# Fitting an antibody to the helices and tail of a thioredoxin-family protein

This site poses a mixed chemical problem. Its helices place nonpolar side chains beside acidic and basic ones, and the chain ends in a short tail with exposed backbone groups. A binder must cover the hydrocarbon while compensating the polar groups it takes out of water.

The target is a thiol-disulfide isomerase/thioredoxin from Spirochaetota, possibly a single domain of it: MKPVQSYNEITQLIQQNEAVLFYCSAPSCGVCKSLKPKVIELVQSHFPNLPMYYVDIDAIPEARGQLSVYSVPAVLVYFKGKELIREARNFGIMELGAKIDRYYSMIFESAV

The starting binder is an antibody Fv: VH: QVQLQESGPGLVAPSQSLSITCTVSGFPFGIPGINWVRQPPGKGLEWLGMIRLFGETYYNSALKSRLSISKDNSKSQVFLKMNSLHTDDTARYYCARFRKNAEGYWGQGTTLTVSS VL: DIVLTQSPASLSASVGETVTITCRASGNIDGYVAWYQQKQGKSPQLLVYYHNKLADGVPSRFSGSGSGTQYSLKINSLQPEDFGSYYCQHGDLDTITFGGGTKLEIK

Predicted structure:
Amino acid sequence: MKPVQSYNEITQLIQQNEAVLFYCSAPSCGVCKSLKPKVIELVQSHFPNLPMYYVDIDAIPEARGQLSVYSVPAVLVYFKGKELIREARNFGIMELGAKIDRYYSMIFESAV
Amino acid sequence: QVQLQESGPGLVAPSQSLSITCTVSGFPFGIPGINWVRQPPGKGLEWLGMIRLFGETYYNSALKSRLSISKDNSKSQVFLKMNSLHTDDTARYYCARFRKNAEGYWGQGTTLTVSS
Amino acid sequence: DIVLTQSPASLSASVGETVTITCRASGNIDGYVAWYQQKQGKSPQLLVYYHNKLADGVPSRFSGSGSGTQYSLKINSLQPEDFGSYYCQHGDLDTITFGGGTKLEIK
Repeated sequence: MKPVQSYNEITQLIQQNEAVLFYCSAPSCGVCKSLKPKVIELVQSHFPNLPMYYVDIDAIPEARGQLSVYSVPAVLVYFKGKELIREARNFGIMELGAKIDRYYSMIFESAV
Repeated sequence: QVQLQESGPGLVAPSQSLSITCTVSGFPFGIPGINWVRQPPGKGLEWLGMIRLFGETYYNSALKSRLSISKDNSKSQVFLKMNSLHTDDTARYYCARFRKNAEGYWGQGTTLTVSS
Repeated sequence: DIVLTQSPASLSASVGETVTITCRASGNIDGYVAWYQQKQGKSPQLLVYYHNKLADGVPSRFSGSGSGTQYSLKINSLQPEDFGSYYCQHGDLDTITFGGGTKLEIK
């Protein structure tokens, strides 16, 4: 999971990719450390066309405001330039996977 | 390489229940999204329903009350169950993955005859 | 639910002819149309996806087109192996539907 360096990089990734996942975290977030490997496994196992990026909202304050990420962990998933998934604080990996699967399948996998 | 193979009872009496199994091979991470389609003799294709990767199910609204789709990841199997069979349910039943290019597959289908 | 109306229901043509099969949707489907060929006794095979993209290994004499609610499959210079049934298909997040089919027979 590659870190982003700026909010401008986030906006470029959204425009350049049909799908992209942002894992929003902060250094002081213990839950973020335990959840991160589970999100990585989910995406690597099931969603190979979904690039994922790490966002340190303490290091990139503009991203906190512009993305409206006021609590971590948060997962934002964009499809065709639109934020279609937002999970924060209390979410299950299976629930996240089911939500991703609906949009991901339509864009990358379905013939129709 | 992905392969789908249907198996079923062949012949069933009216008012009884059907169970058809789709055996899935060649997927590295569980059972992918699988659709069920039927085709009565000499007629067109009718979508019955699907089960997604994480277990969500969707059904043809006209048949929903009689259908149930489930899966067993440990056996690499997807199940289609249909209750209250009619002679009109006589058809070839397929499991399929609707994907572009080499990622899309249909099984060979299995014939169900509903007759007294 | 979207309903697909496919026409004609049957079609007779000679080898070397060009034919067009149409698929009309009951509402806008934004190009999310696939076309399948089914030869007698066989499972359907994908020809076209996303209205105009050819599946791998499909001859270039097949082409798809359309927008909104109107879509077509065109087969240029028919070959003997092209006779069979053709189906359009549409899907969204929750629902899949097929057109009624077109049987293409040798004249």

All structures and binding changes here come from computation, not observation. Numbering runs sequentially along each chain. Binder residues carry the label VH or VL, and unlabelled residues belong to the target.

## 1. VH E56->V and VH K100->F

VH E56, in CDR-H2, grazes A98 and R102, while VH K100, in CDR-H3, shares a backbone hydrogen bond with E109. With both replaced, the interface is predicted to bind worse than in the starting design, which is kept. No reliable pose emerges. Both changes trade charge for hydrocarbon near charged target residues, but their effects cannot be separated.

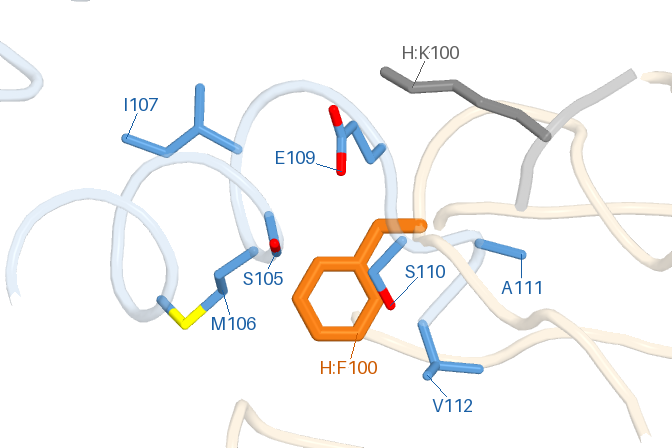
VH K100->F is laid onto the earlier pose near I107 and E109, with the old side chain gray, the new one orange and target residues blue. Here and below, any dashes link polar atoms that lie close in one sampled model; the text counts only contacts that most of the models share.

## 2. VH R99->F

VH R99, in CDR-H3, lies against E109 and forms a salt bridge with it. The variant is predicted to perform better than the starting design and becomes the best design so far. Phenylalanine gives up the bridge but still rests on E109. An exposed ion pair often gains little over hydration, so covering the glutamate's methylene groups with a ring may be worth more.

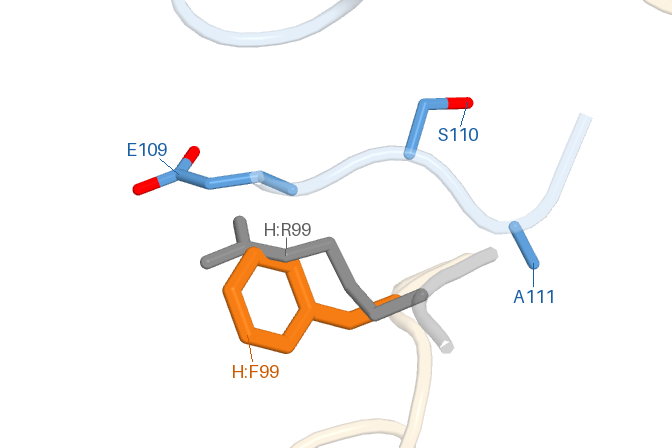
VH R99->F is shown with E109, S110 and A111.

## 3. VL A34->M

VL A34, at the end of CDR-L1, lightly touches A111 and V112. In silico, affinity falls far below that of the best design so far, and methionine is rejected. The complex has no dependable pose. This position usually lies near the junction of VH and VL, where a longer side chain may crowd the target's tail.

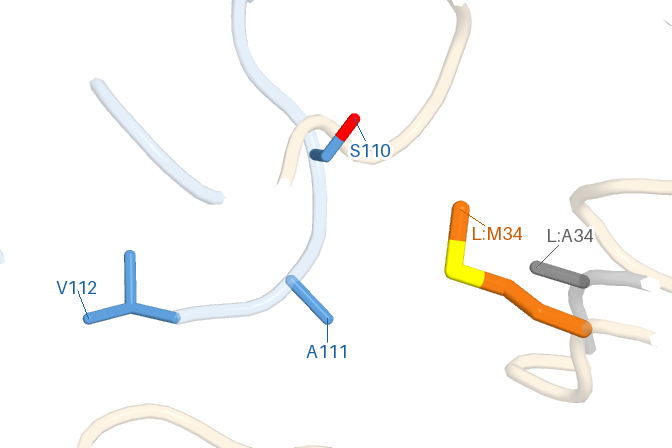
VL A34->M is shown with S110, A111 and V112.

## 4. VH F98->W and VL Y50->W

VH F98, in CDR-H3, brushes E109, S110 and A111, and VL Y50, in CDR-L2, brushes A111. The interface is predicted to bind far worse, so the pair is dropped. The binder cannot be placed with confidence. Larger rings may fit poorly around the tail, although this trial cannot say which matters.

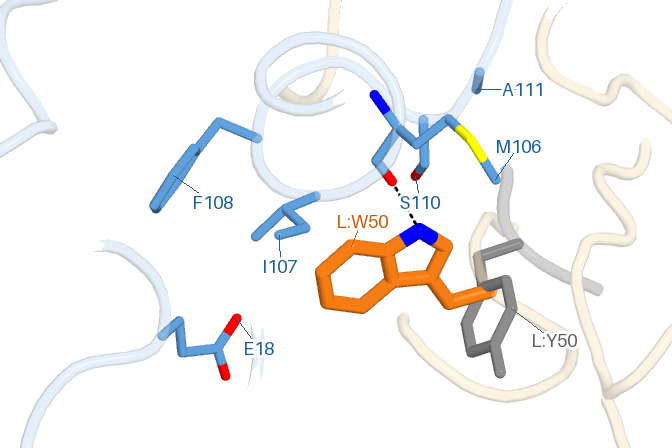
VL Y50->W is shown with M106, I107, F108 and A111.

## 5. VL Y50->W

Here VL Y50, with its marginal contact to A111, is replaced alone. Against the target, the variant is expected to perform far worse than the best design so far and is discarded. The pose is again uncertain. This replacement could account for trial 4 by itself, and so slight a contact does not explain tyrosine's advantage.

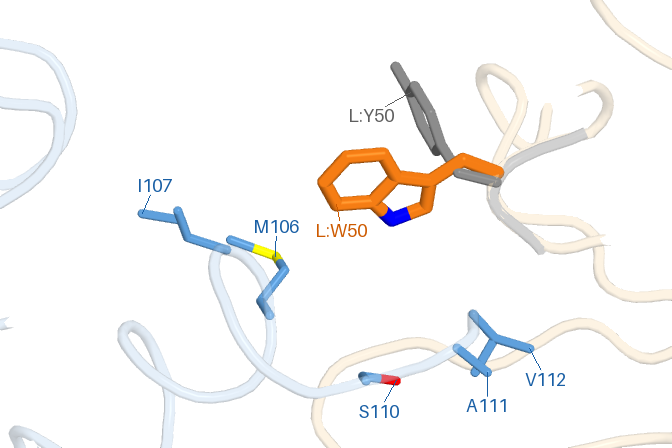
VL Y50->W is laid onto the earlier pose beside I107, S110 and A111.

## 6. VH R52->Q, VH F98->R and VL A34->E

VH R52, in CDR-H2, forms a salt bridge with D101 and a hydrogen bond with S105. VH F98 and VL A34 skim the tail. Computed affinity declines steeply, and none of these replacements is kept. No trustworthy pose is found. Glutamine cannot offer D101 a countercharge, and glutamate, like methionine, may be too long at VL 34, but neither effect is isolated.

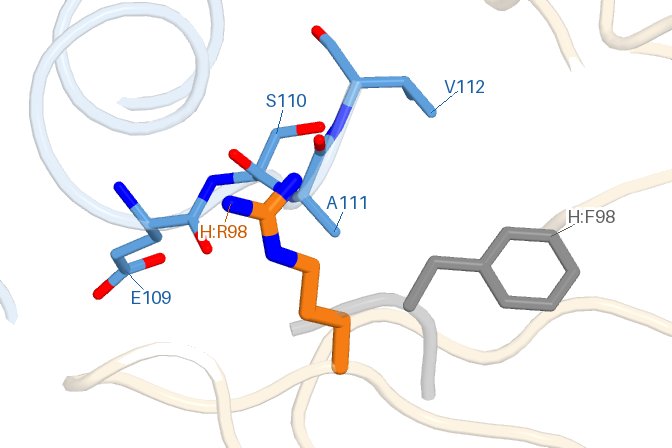
VH F98->R is laid onto the earlier pose near E109, S110 and A111.

## 7. VH F99->H and VL Y49->V

VH F99 rests on E109, and the framework residue VL Y49 rests on A111. The modelled interface binds far worse, so both residues stay. The binding geometry is unresolved. Histidine is smaller and more polar than phenylalanine, and valine has less reach than tyrosine, so either could uncover part of the tail.

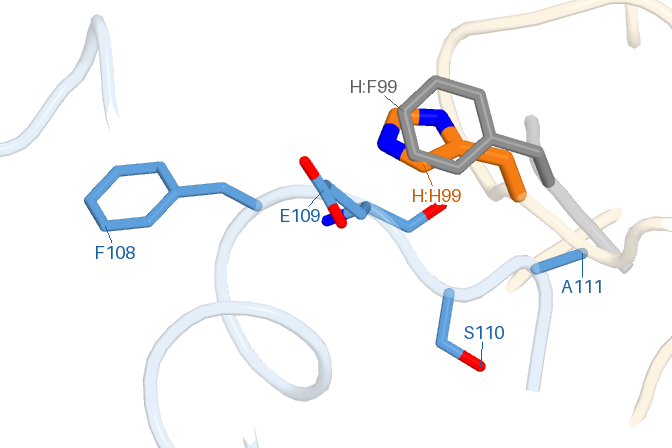
VH F99->H is laid onto the earlier pose near F108, E109 and S110.

## 8. VH P28->S, VH F98->Q and VL Y32->W

VH P28, in CDR-H1, has no steady target contact, VH F98 skims E109 to A111, and VL Y32, in CDR-L1, lies against M106 and V112. The variant is predicted to perform far better than the best design so far and takes its place.

The pose shifts. VH Q98 hydrogen-bonds to S105, including its backbone, VL W32 covers M106, and VH S28 grazes V112. VH F54 gains contact with D101, and VH E56 with A98. VH K100 leaves E109 for I107, and the bridge from VH R52 to D101 is lost. An amide suits a serine and an indole suits a methionine, but the gain belongs to the set as a whole.

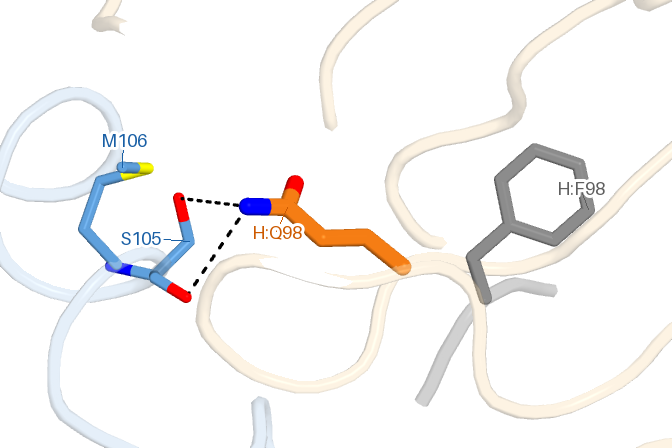
VH F98->Q is shown with S105 and M106.

## 9. VH F27->V, VH E56->I and VH F99->N

VH F27, in CDR-H1, just reaches V112, VH E56 lies against A98, and VH F99 covers E109. In silico, affinity drops sharply relative to the best design so far, which is retained. No credible pose results. The loss echoes trials 1 and 7, which also make VH 56 nonpolar or VH 99 polar, though always alongside other changes.

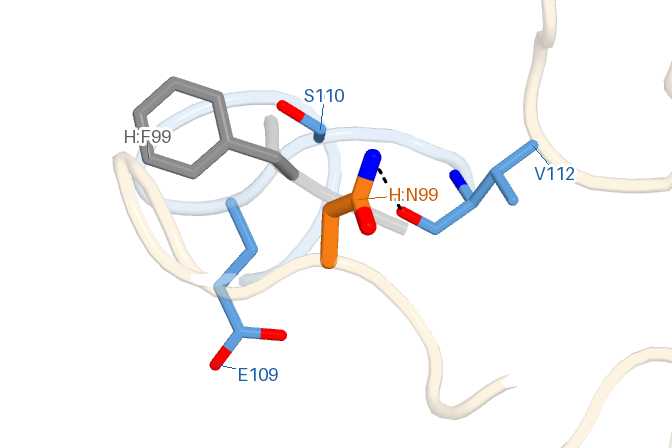
VH F99->N is shown with E109, S110 and V112.

## 10. VH F29->H and VH N101->G

VH F29, in CDR-H1, sits against S45 and H46, while VH N101, in CDR-H3, grazes M106. The interface is predicted to bind better, and both replacements are carried forward.

VH H29 stays against S45 and adds a hydrogen bond from its backbone to H46. VH G101 pairs backbone to backbone with S105, while VH Q98 loses its bonds there. VH R52 regains its bridge to D101, although it also nears the like-charged R102. VH L53 reaches F47, and VH F54 leaves D101. Glycine may let the loop approach the helix, and histidine may suit a polar edge, but their shares are unknown.

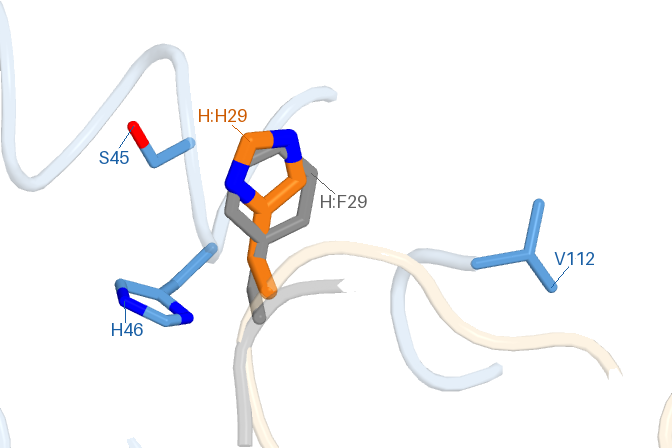
VH F29->H is shown with S45, H46 and V112.

## 11. VH Y58->D, VH E103->M and VL T95->G

VH Y58, in CDR-H2, brushes R102. Neither VH E103 in CDR-H3 nor VL T95 in CDR-L3 touches the target steadily. Predicted performance is on par with the best design so far, which stands.

VH D58 and VH E56 now bridge to R102, while the other replaced positions remain out of contact. However, VL D94 loses its bridge to R102, and VH R52 releases D101 and S105. The gains and losses appear to cancel.

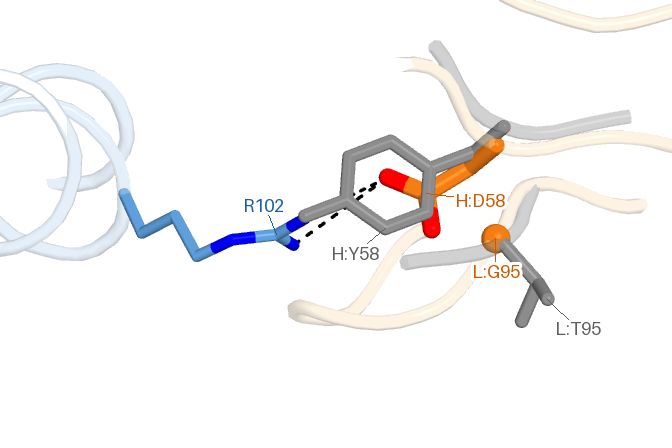
The variant carrying VH Y58->D and VL T95->G is shown with R102.

## 12. VH A102->S and VL T95->G

Neither VH A102, in CDR-H3, nor VL T95 makes steady contact with the target. Computed affinity declines greatly, and the pair is set aside.

The new residues make no steady contact either, yet the pose moves. VH N35 and VH W106 meet V112, and VH E56 bridges to R102, but VH H29 loses its bond to H46 and VH L53 leaves F47 and D101. The effect is presumably indirect, through loop shape.

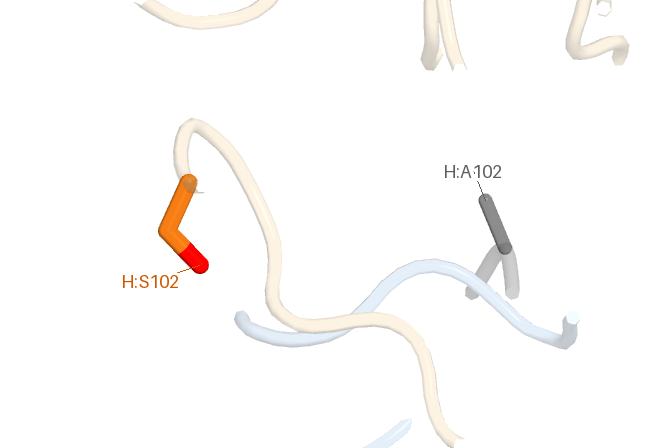
VH A102->S is shown with the old binder laid onto the new pose and no target residue close enough to draw.

## 13. VH R52->K, VH R97->F and VL Y50->F

VH R52 bridges to D101, bonds to S105 and lies along R102. VH R97, in CDR-H3, bridges to E109, and VL Y50 now grazes K80. The interface is expected to bind far worse, and the set is rejected. No pose is well defined. Lysine lacks arginine's broad hydrogen-bonding group, while the phenylalanines remove a charge and a hydroxyl. Any of these could contribute.

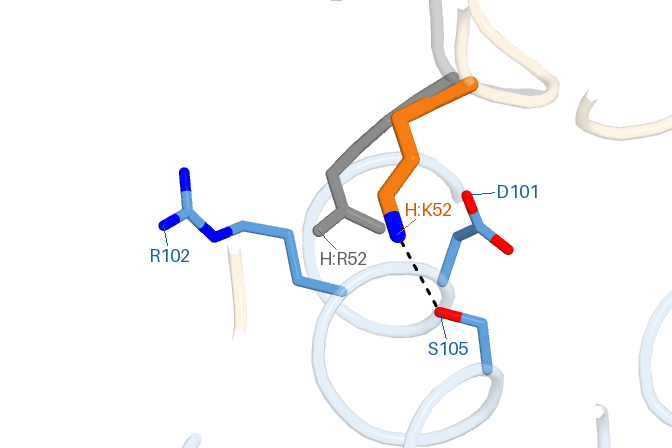
VH R52->K is shown with D101, R102 and S105.

## 14. VH Y58->D and VL T95->G

VH Y58 lightly touches R102, and VL T95 has no steady partner. The variant is predicted to perform about as well as the best design so far and is not adopted.

The exchange of trial 11 recurs: VH D58 and VH E56 engage R102, VL D94 lets go of it, and VH R52 loses D101 and S105. The backbone of VL L93 also bonds to R102. Extra acid here seems to redistribute ion pairs without net benefit.

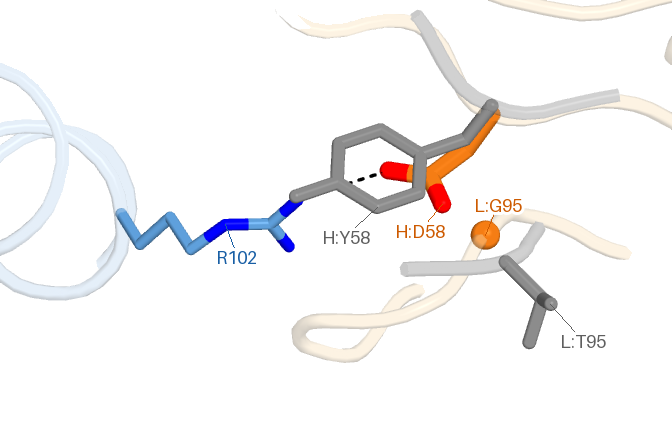
VH Y58->D and VL T95->G are the replacements in this view of R102.

## 15. VH P32->R, VL Y50->W and VL L93->F

VH P32, in CDR-H1, brushes S110, VL Y50 brushes K80, and VL L93, in CDR-L3, lies against R102 and Y103. In silico, affinity falls far below that of the best design so far, which remains unchanged.

The new contacts look attractive. VH R32 bridges to D101 and bonds to the H46 backbone, VL W50 bonds to the M106 backbone and meets I107, and VL F93 extends its contact to M106. Meanwhile, VH F54 leaves F47 and VH R97 loses E109. Those losses may matter, but the contacts alone do not explain so large a decline.

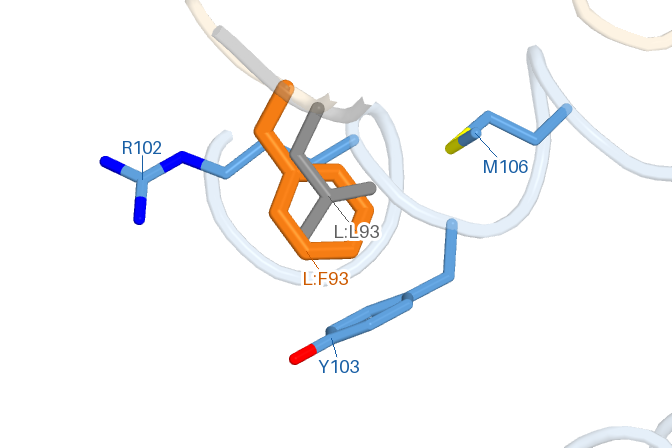
VL L93->F is shown with R102, Y103 and M106.

## 16. VH A102->S

VH A102, which has no steady target contact, is replaced alone. The interface is predicted to bind far worse, so alanine stays.

Serine finds no steady target partner, and the pose shifts. Contacts with E109 and V112 appear, but VH H29 loses its bond to H46, VH K100 loses its backbone bond to S105, and VH L53 leaves D101. This replacement could account for trial 12 by itself, perhaps because the added hydroxyl disturbs CDR-H3.

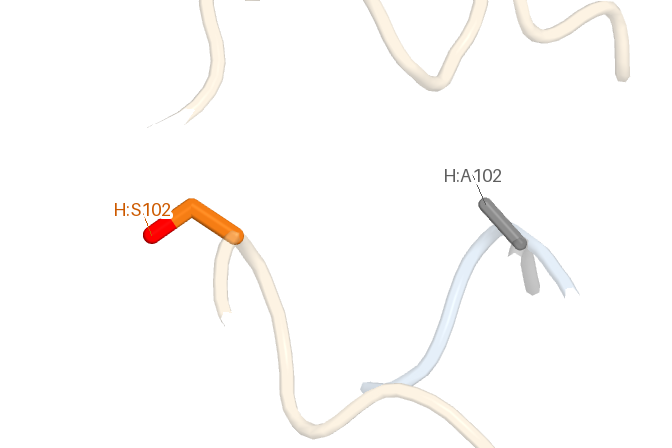
VH A102->S is shown with the old binder laid onto the new pose, too far from the target for any of its residues to be drawn.

## What the target wants

The best design overall comes from trial 10. It carries VH P28->S, VH F29->H, VH F98->Q, VH R99->F, VH N101->G and VL Y32->W, and is predicted to bind far better than the start, with a confidently modelled interface.

Its sequence is: VH: QVQLQESGPGLVAPSQSLSITCTVSGFSHGIPGINWVRQPPGKGLEWLGMIRLFGETYYNSALKSRLSISKDNSKSQVFLKMNSLHTDDTARYYCARQFKGAEGYWGQGTTLTVSS VL: DIVLTQSPASLSASVGETVTITCRASGNIDGWVAWYQQKQGKSPQLLVYYHNKLADGVPSRFSGSGSGTQYSLKINSLQPEDFGSYYCQHGDLDTITFGGGTKLEIK

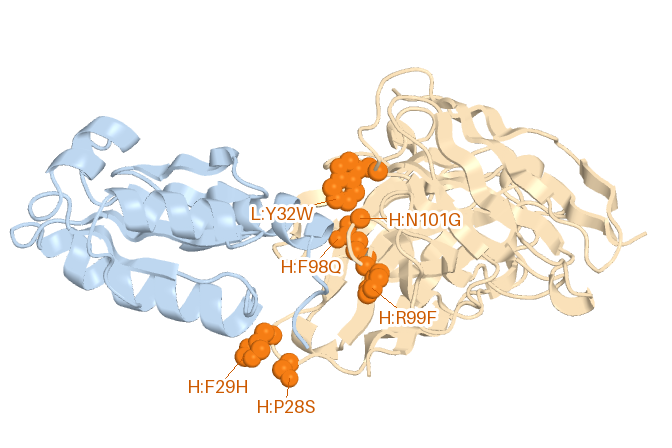
The final complex shows the target in pale blue, the binder in pale orange and the side chains that differ from the start as orange spheres.

The predictions favor nonpolar cover on the helices. VH F54 spans L42, H46, F47, M94, G97 and A98, with VH L53 beside it, while VL W32 covers M106 and VL L93 meets R102 and Y103. Charges are paired, VH R52 with D101, VL D94 with R102 and VH R97 with E109, and E109 also takes a phenyl ring at VH 99 and a hydrogen bond from VH Y105. The backbones of VH H29, VH K100 and VH G101 secure H46 and S105. Of the retained replacements, only VH R99->F is tested alone.

The predictions argue against methionine at VL 34, tryptophan at VL 50 and serine at VH 102, where the original residues touch the target lightly or not at all. Replacing VH R52 or making VH 99 polar also fares poorly, though only in combinations. Additional acid near R102 brings no predicted gain.